The target is a sulfate transporter from Geomonas, possibly a single domain of it.

Target sequence: MDELTIESWQDPAAPGALGMKLTGSVTIAQAAGLKDELVAALGKGKDLKLDVSQVSEIDLTGLQLLEATHRSATLAGKLFCLEIGGNRAYLDTVEAAGFRRHMGCKHDTKNTCIWVGGDY

Starting nanobody, numbered sequentially like the target: QVQLVESGGGLVQAGGSLTLSCVASGRTDSIKWMGWFRQAPGKEREFVAAIRRGINYMNYADSVKGRFTISRDDAKNTVYLQMNSLKPEETAVYYCAAQKEPKILLDADDVDYWGQGTQVTVSS

Structure prediction before any mutation:
Amino acid sequence: MDELTIESWQDPAAPGALGMKLTGSVTIAQAAGLKDELVAALGKGKDLKLDVSQVSEIDLTGLQLLEATHRSATLAGKLFCLEIGGNRAYLDTVEAAGFRRHMGCKHDTKNTCIWVGGDY
Amino acid sequence: QVQLVESGGGLVQAGGSLTLSCVASGRTDSIKWMGWFRQAPGKEREFVAAIRRGINYMNYADSVKGRFTISRDDAKNTVYLQMNSLKPEETAVYYCAAQKEPKILLDADDVDYWGQGTQVTVSS
């Protein structure tokens, strides 16, 4: 029930980016482990493309982890991009928790804020 | 001390499949990642796939994404590489690798233990 699968790939066309895909649950039960892996990915000095299209469940802790990851990437001068793929479970939770933005984040000078856009 | 032993290599036609196995023995409790690299004649050893110990996290070279699957059997200290839709350019010696550091296994220079290698030959 509380399973999370993480898969990653290096994009040969963009060697400065690590692609990462999450399948399953991103909740408080997974948060500490996933935090470590996201920090490690950013520590490789790479931009991060995170695919959440197959996330079946995310809670407030999961959303806060994504926000913290985006902030860390921004401070390090790296891009953190989400691929949502129309995931209604994800989008509904983002909206219900009040994370959705219509404008970029205060510190997002490259329009990379993960809460802006999407087809809510 | 960790010893890695590969098996499952061989000759296969293009489009075919093989499964490689790697058995780890010795002091394996310090191993955080296991995986596979390959070396074609005249080329440097390149990353293929790796799996994290303790969590369900797999890292793949983009060139094998969707065709290769890495998995593990923790009870047997064994890692498997299922290779499907094989291409002639994937002919190489495949090496099992183990890494003690928790950072993602991607670079040969970070590998702590190597196997002896198993030959995979893909004929056209």

All structures and binding outcomes here were predicted by computation, and none comes from an experiment.

The first candidate carried N56R/Y57V in the nanobody's CDR2. Asn56 had hydrogen-bonded to the target's Thr5 and paired backbones with Ile6, while Tyr57 lay against Ile6, Ser8 and Glu37 and hydrogen-bonded to Ser8. The pair was predicted to be very harmful. No reliable complex emerged, so the two swaps could not be judged separately.

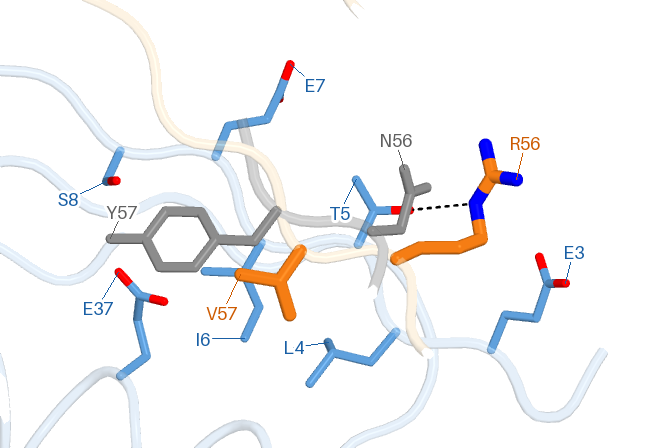
N56R/Y57V near the target's Thr5, Ile6, Ser8 and Glu37, with old side chains gray, new ones orange and target residues blue. Only one of the repeated predictions is pictured each time, with dashes for its possible hydrogen bonds; the text counts only contacts that most of the models share.

I55L/N56Y, again made on the starting design, changed Asn56 along with Ile55, which had rested on the target's Glu37. It ranked far lower, and its placement was uncertain. A bulky residue at 56 may have disturbed the backbone pairing with the target's strand.

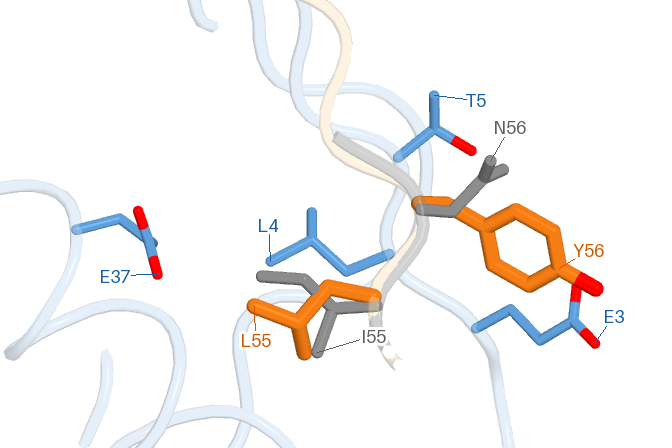
I55L/N56Y beside the target's Thr5 and Glu37.

In CDR3, L106I/D107N altered a leucine touching the target's Gln10 and an aspartate salt-bridged to its Lys44. These swaps were predicted to weaken binding. Ile106 still reached Gln10, but the neutral Asn107 held no lasting contact, making the lost charge pair the likelier cause.

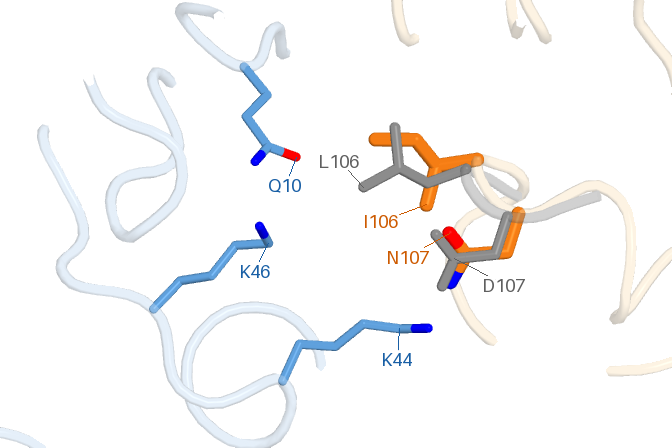
L106I/D107N with the target's Gln10 and Lys44.

N59F/L106A replaced Asn59, a hydrogen-bond partner of the target's Ser8, and shortened the leucine beside Gln10. The prediction was a large loss of binding, with no dependable structure. Phenylalanine cannot supply that side-chain hydrogen bond, and alanine offers little surface, so either could have contributed.

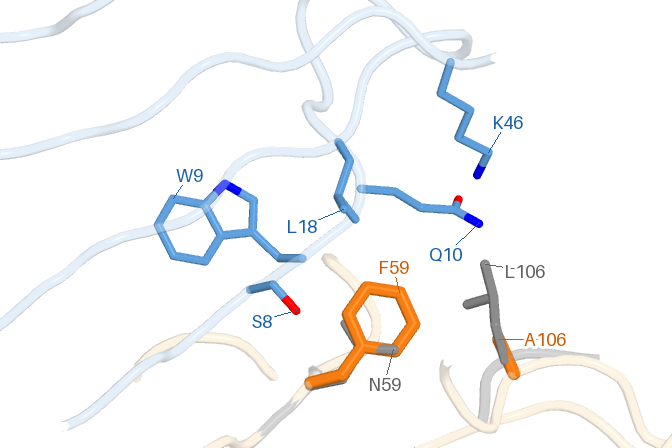
N59F/L106A near the target's Ser8 and Gln10.

K103E/L106W reversed the charge of Lys103, which had no stable partner, and enlarged Leu106 next to the target's Gln10. The combination was predicted to be tolerated, ranking about level with the start, and was not kept. Glu103 formed a salt bridge with the target's Lys44 and Trp106 still touched Gln10. The contacts did not explain why the new bridge brought no net gain.

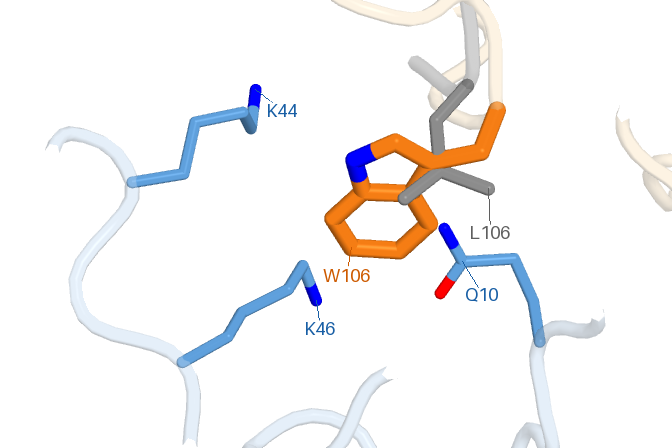
L106W with the target's Gln10 and Lys44.

I55Y/N56F put aromatic rings where the binder had touched the target's Glu37 and hydrogen-bonded to Thr5. This candidate was predicted to be severely damaging. Tyr55 found no stable partner, and Phe56 kept the backbone link to Ile6 and lay against Glu3 and Thr5 without the hydrogen bond. The binder's Tyr57 also lost Ser8 and met Leu4 and Gly33, suggesting that the rings had displaced the loop.

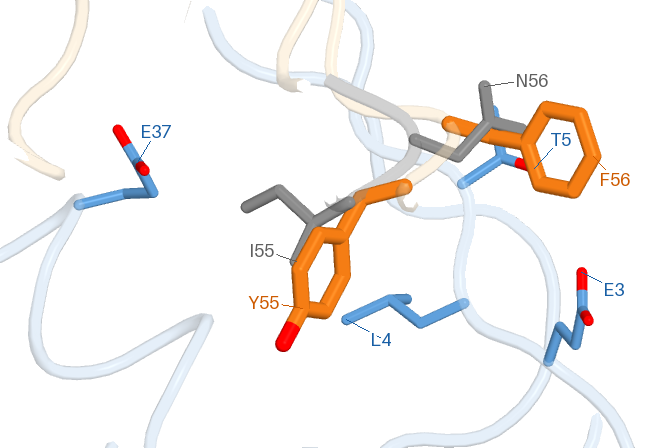
I55Y/N56F beside the target's Glu3, Thr5 and Glu37.

I55L/Y57V changed two residues that touched the target's Glu37, the tyrosine also covering Ile6 and Ser8. It ranked far below the start and could not be placed with confidence. Valine, present in two such candidates, was probably too short and nonpolar to serve this site.

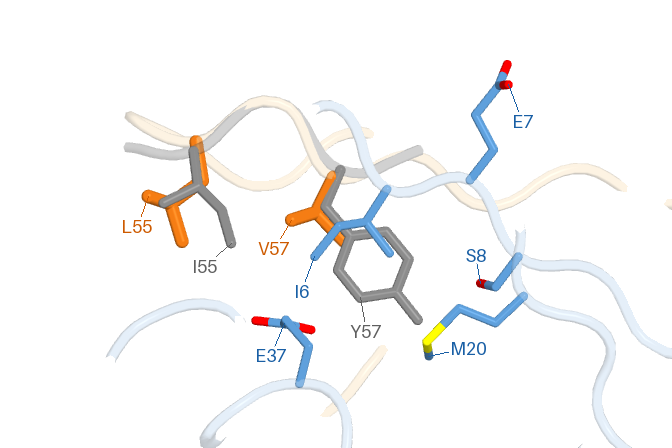
I55L/Y57V near the target's Ile6, Ser8 and Glu37.

Y57S/I104T put small hydroxyl-bearing residues in place of that same tyrosine and of Ile104, which had leaned on the target's Lys44. The swaps were predicted to be harmful. Ser57 touched Ile6 and hydrogen-bonded to Glu37 but missed Ser8, while Thr104 only grazed the helix at Glu37, Ala40 and Lys44. Both sites were probably underfilled.

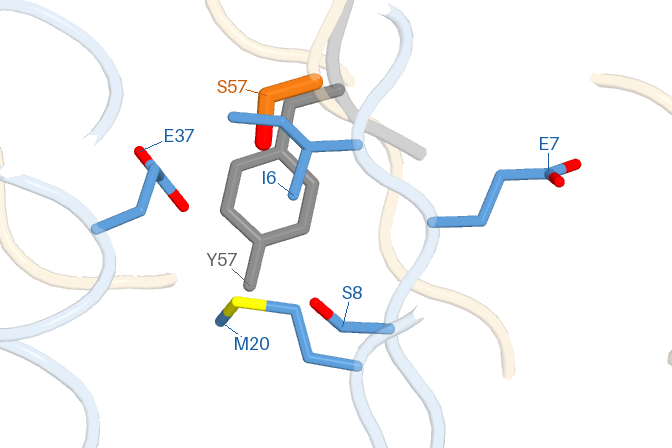
Y57S with the target's Ile6, Ser8 and Glu37.

R52F/N59D removed the arginine salt-bridged to the target's Glu37 and made the asparagine at Ser8 acidic. Binding was predicted to weaken greatly, and no trustworthy complex resulted. Both swaps made the binder more negative, which plausibly suited this acidic surface poorly.

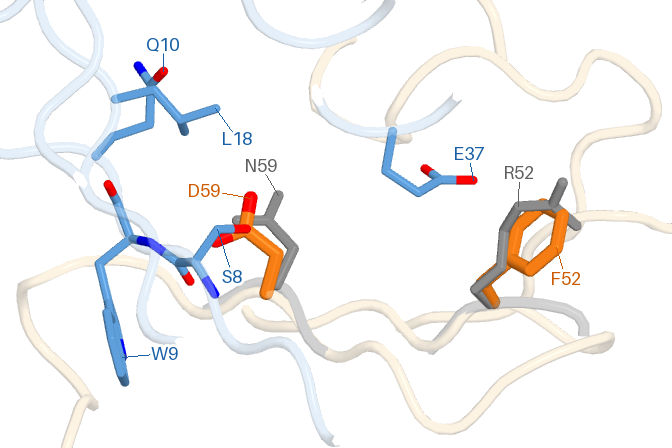
R52F/N59D, overlaid on the earlier design's pose, near the target's Ser8 and Glu37.

Y57R/L106D introduced charges in place of the tyrosine spanning the target's Ile6, Ser8 and Glu37 and the leucine at Gln10. The pair was predicted to strengthen binding and became the best design so far. Arg57 preserved the Ile6 contact and Ser8 hydrogen bond while adding a salt bridge to Glu37. Asp106 hydrogen-bonded to Gln10 and formed a salt bridge with Lys44. Each new charge thus met its opposite, a likely source of the gain, though their shares could not be separated.

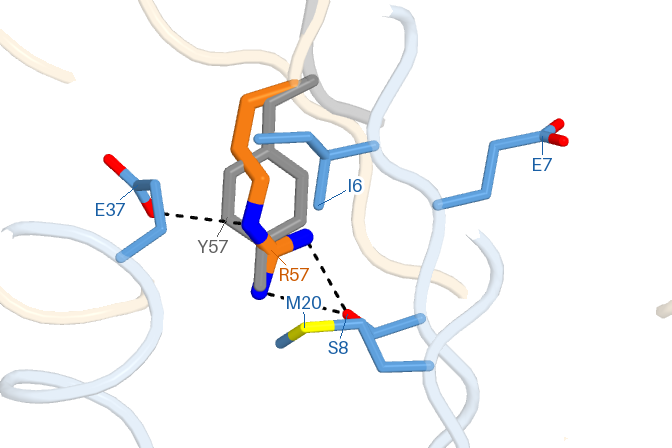
Y57R with the target's Ile6, Ser8 and Glu37.

On this new background, N59F/I104S replaced Asn59, now hydrogen-bonded to the target's Ser8 and Gln10, and Ile104 at Lys44. It ranked much lower. Phe59 touched Ser8, Trp9, Gln10 and Leu18 but made neither hydrogen bond, and Ser104 lost hold of the target. The binder's Tyr60 and Asp62 also lost their backbone bonds to Gln10, as though the ring had wedged the strands apart.

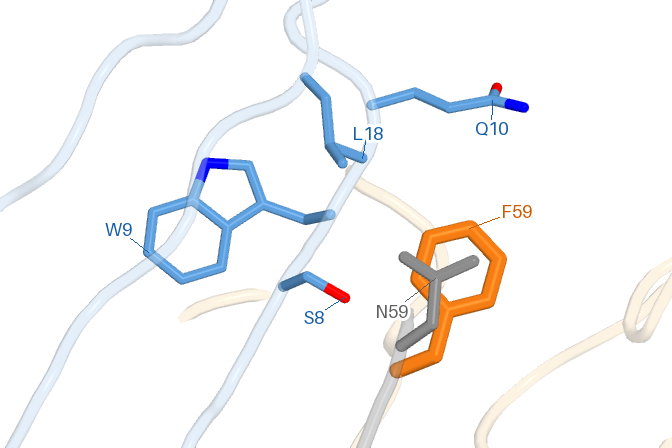
N59F among the target's Ser8, Trp9, Gln10 and Leu18.

M34I/I104F combined a swap at a CDR1 residue with no persistent target contact and an enlargement of the isoleucine at the target's Lys44. It was predicted to be helpful, and both swaps were carried forward. Phe104 reached Leu18, Ala40, Ala41 and Lys44, with a backbone hydrogen bond to the last. The ring probably filled a nonpolar patch between strand and helix. Ile34 stayed out of contact, though an indirect contribution could not be excluded.

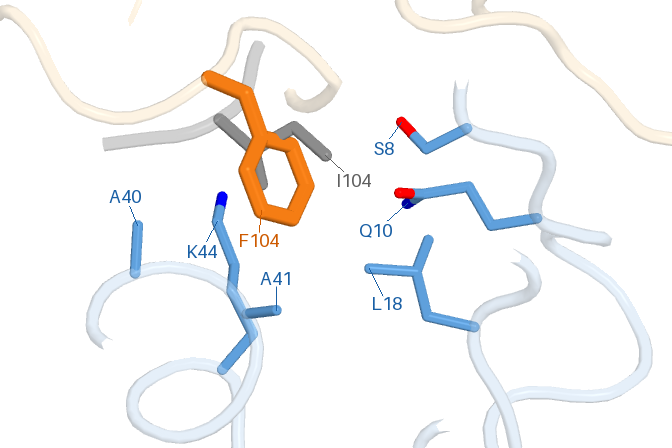
I104F with the target's Leu18, Ala40, Ala41 and Lys44.

N59S/F104W shortened the residue bonded to the target's Ser8 and enlarged the ring on that nonpolar patch. This candidate was predicted to be advantageous and became the best design so far. Ser59 retained the hydrogen bond. Trp104 covered the same patch, extended to Ser8 and hydrogen-bonded to Glu37, which a phenylalanine ring cannot do. The smaller serine may have made room for it.

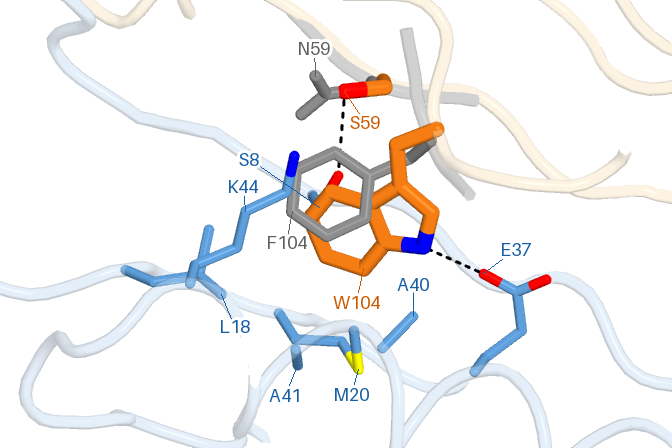
N59S/F104W with the target's Ser8, Leu18, Glu37, Ala40, Ala41 and Lys44.

R57K/S59L changed two residues that hydrogen-bonded to the target's Ser8, the arginine also touching Ile6 and pairing with Glu37. It ranked lower than the best design so far. Lys57 kept Ile6 and the salt bridge but not the Ser8 bond, and Leu59 merely brushed Ser8. Retaining the charge apparently could not make up for losing both hydrogen bonds.

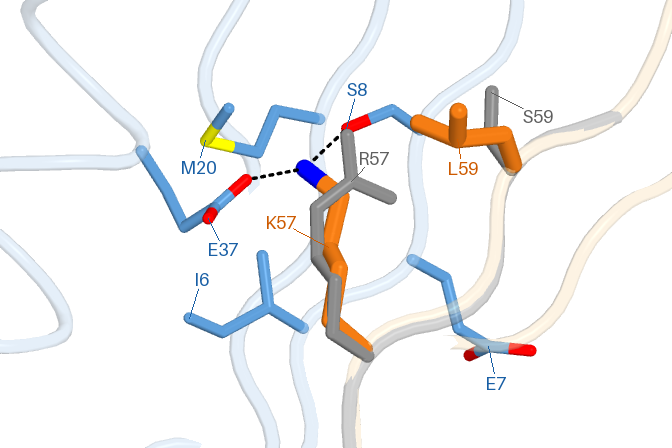
R57K/S59L near the target's Ile6, Ser8 and Glu37.

N56Y/D106R replaced the asparagine lying along the target's Thr5 and Ile6 and the aspartate bonded to Gln10 and Lys44. The swaps were predicted to be highly damaging, leaving no credible complex. Arg106 would have faced a like charge in Lys44, and every candidate with a larger residue at 56 had fared poorly.

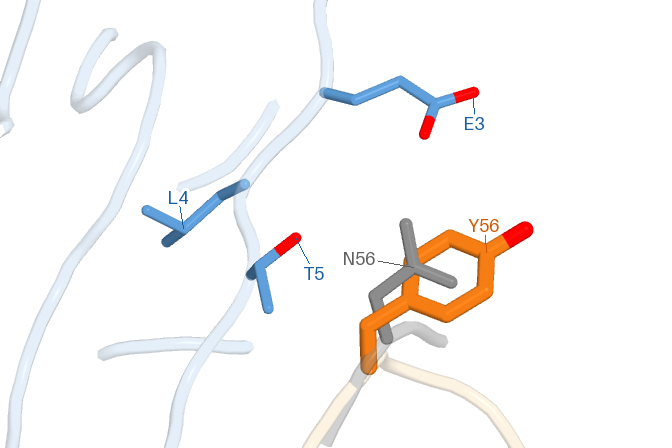
N56Y beside the target's Glu3, Leu4 and Thr5.

R57Y/W104K restored tyrosine where arginine had linked the target's Ser8 and Glu37, and put lysine where tryptophan had covered Leu18 and the helix. It was predicted to weaken binding sharply, and its position on the target was unresolved. The tyrosine gave up a salt bridge, while the lysine probably placed a charge on a nonpolar patch close to Lys44.

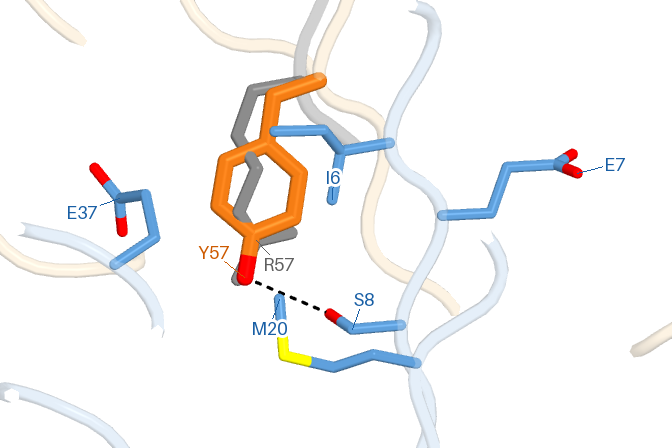
R57Y with the target's Ile6, Ser8 and Glu37.

The best design overall carried M34I/Y57R/N59S/I104W/L106D. It ranked far higher than the start, with a confidently predicted interface.

Final sequence: QVQLVESGGGLVQAGGSLTLSCVASGRTDSIKWIGWFRQAPGKEREFVAAIRRGINRMSYADSVKGRFTISRDDAKNTVYLQMNSLKPEETAVYYCAAQKEPKWLDDADDVDYWGQGTQVTVSS

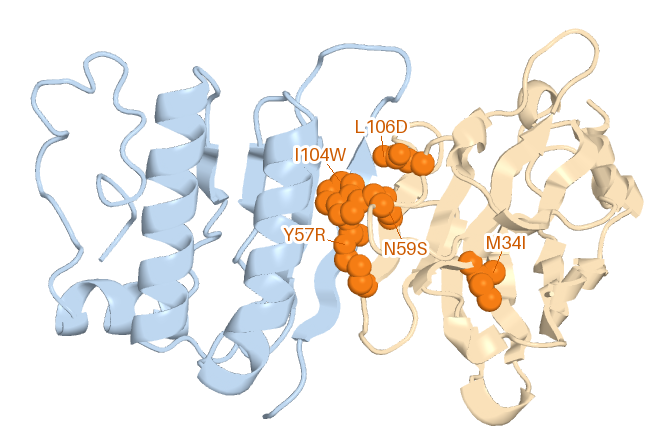
The whole final complex, with the target pale blue, the binder pale orange and side chains that differ from the start as orange spheres.

The predictions favored a binder that pairs its backbone with the target's strand at Ile6, Ser8 and Gln10, through Asn56, Met58, Tyr60 and Asp62, while Tyr60 and Lys65 rest against the target's Trp9. Along that stretch, they favored keeping asparagine at 56, a small polar residue at 59 to bond with Ser8, and arginine at 57 to reach both Ser8 and Glu37. In CDR3 they favored a large aromatic at 104, preferably tryptophan, over the target's Leu18, Ala40 and Ala41, and aspartate at 106 to engage Gln10 and Lys44.

Because every swap was tested in a pair, these preferences remain inferences. The features to avoid, as the predictions stood, were bulk at 56 or 59, short side chains at 57, small polar residues or lysine at 104, and removal or reversal of the charges facing the target's Glu37 and Lys44.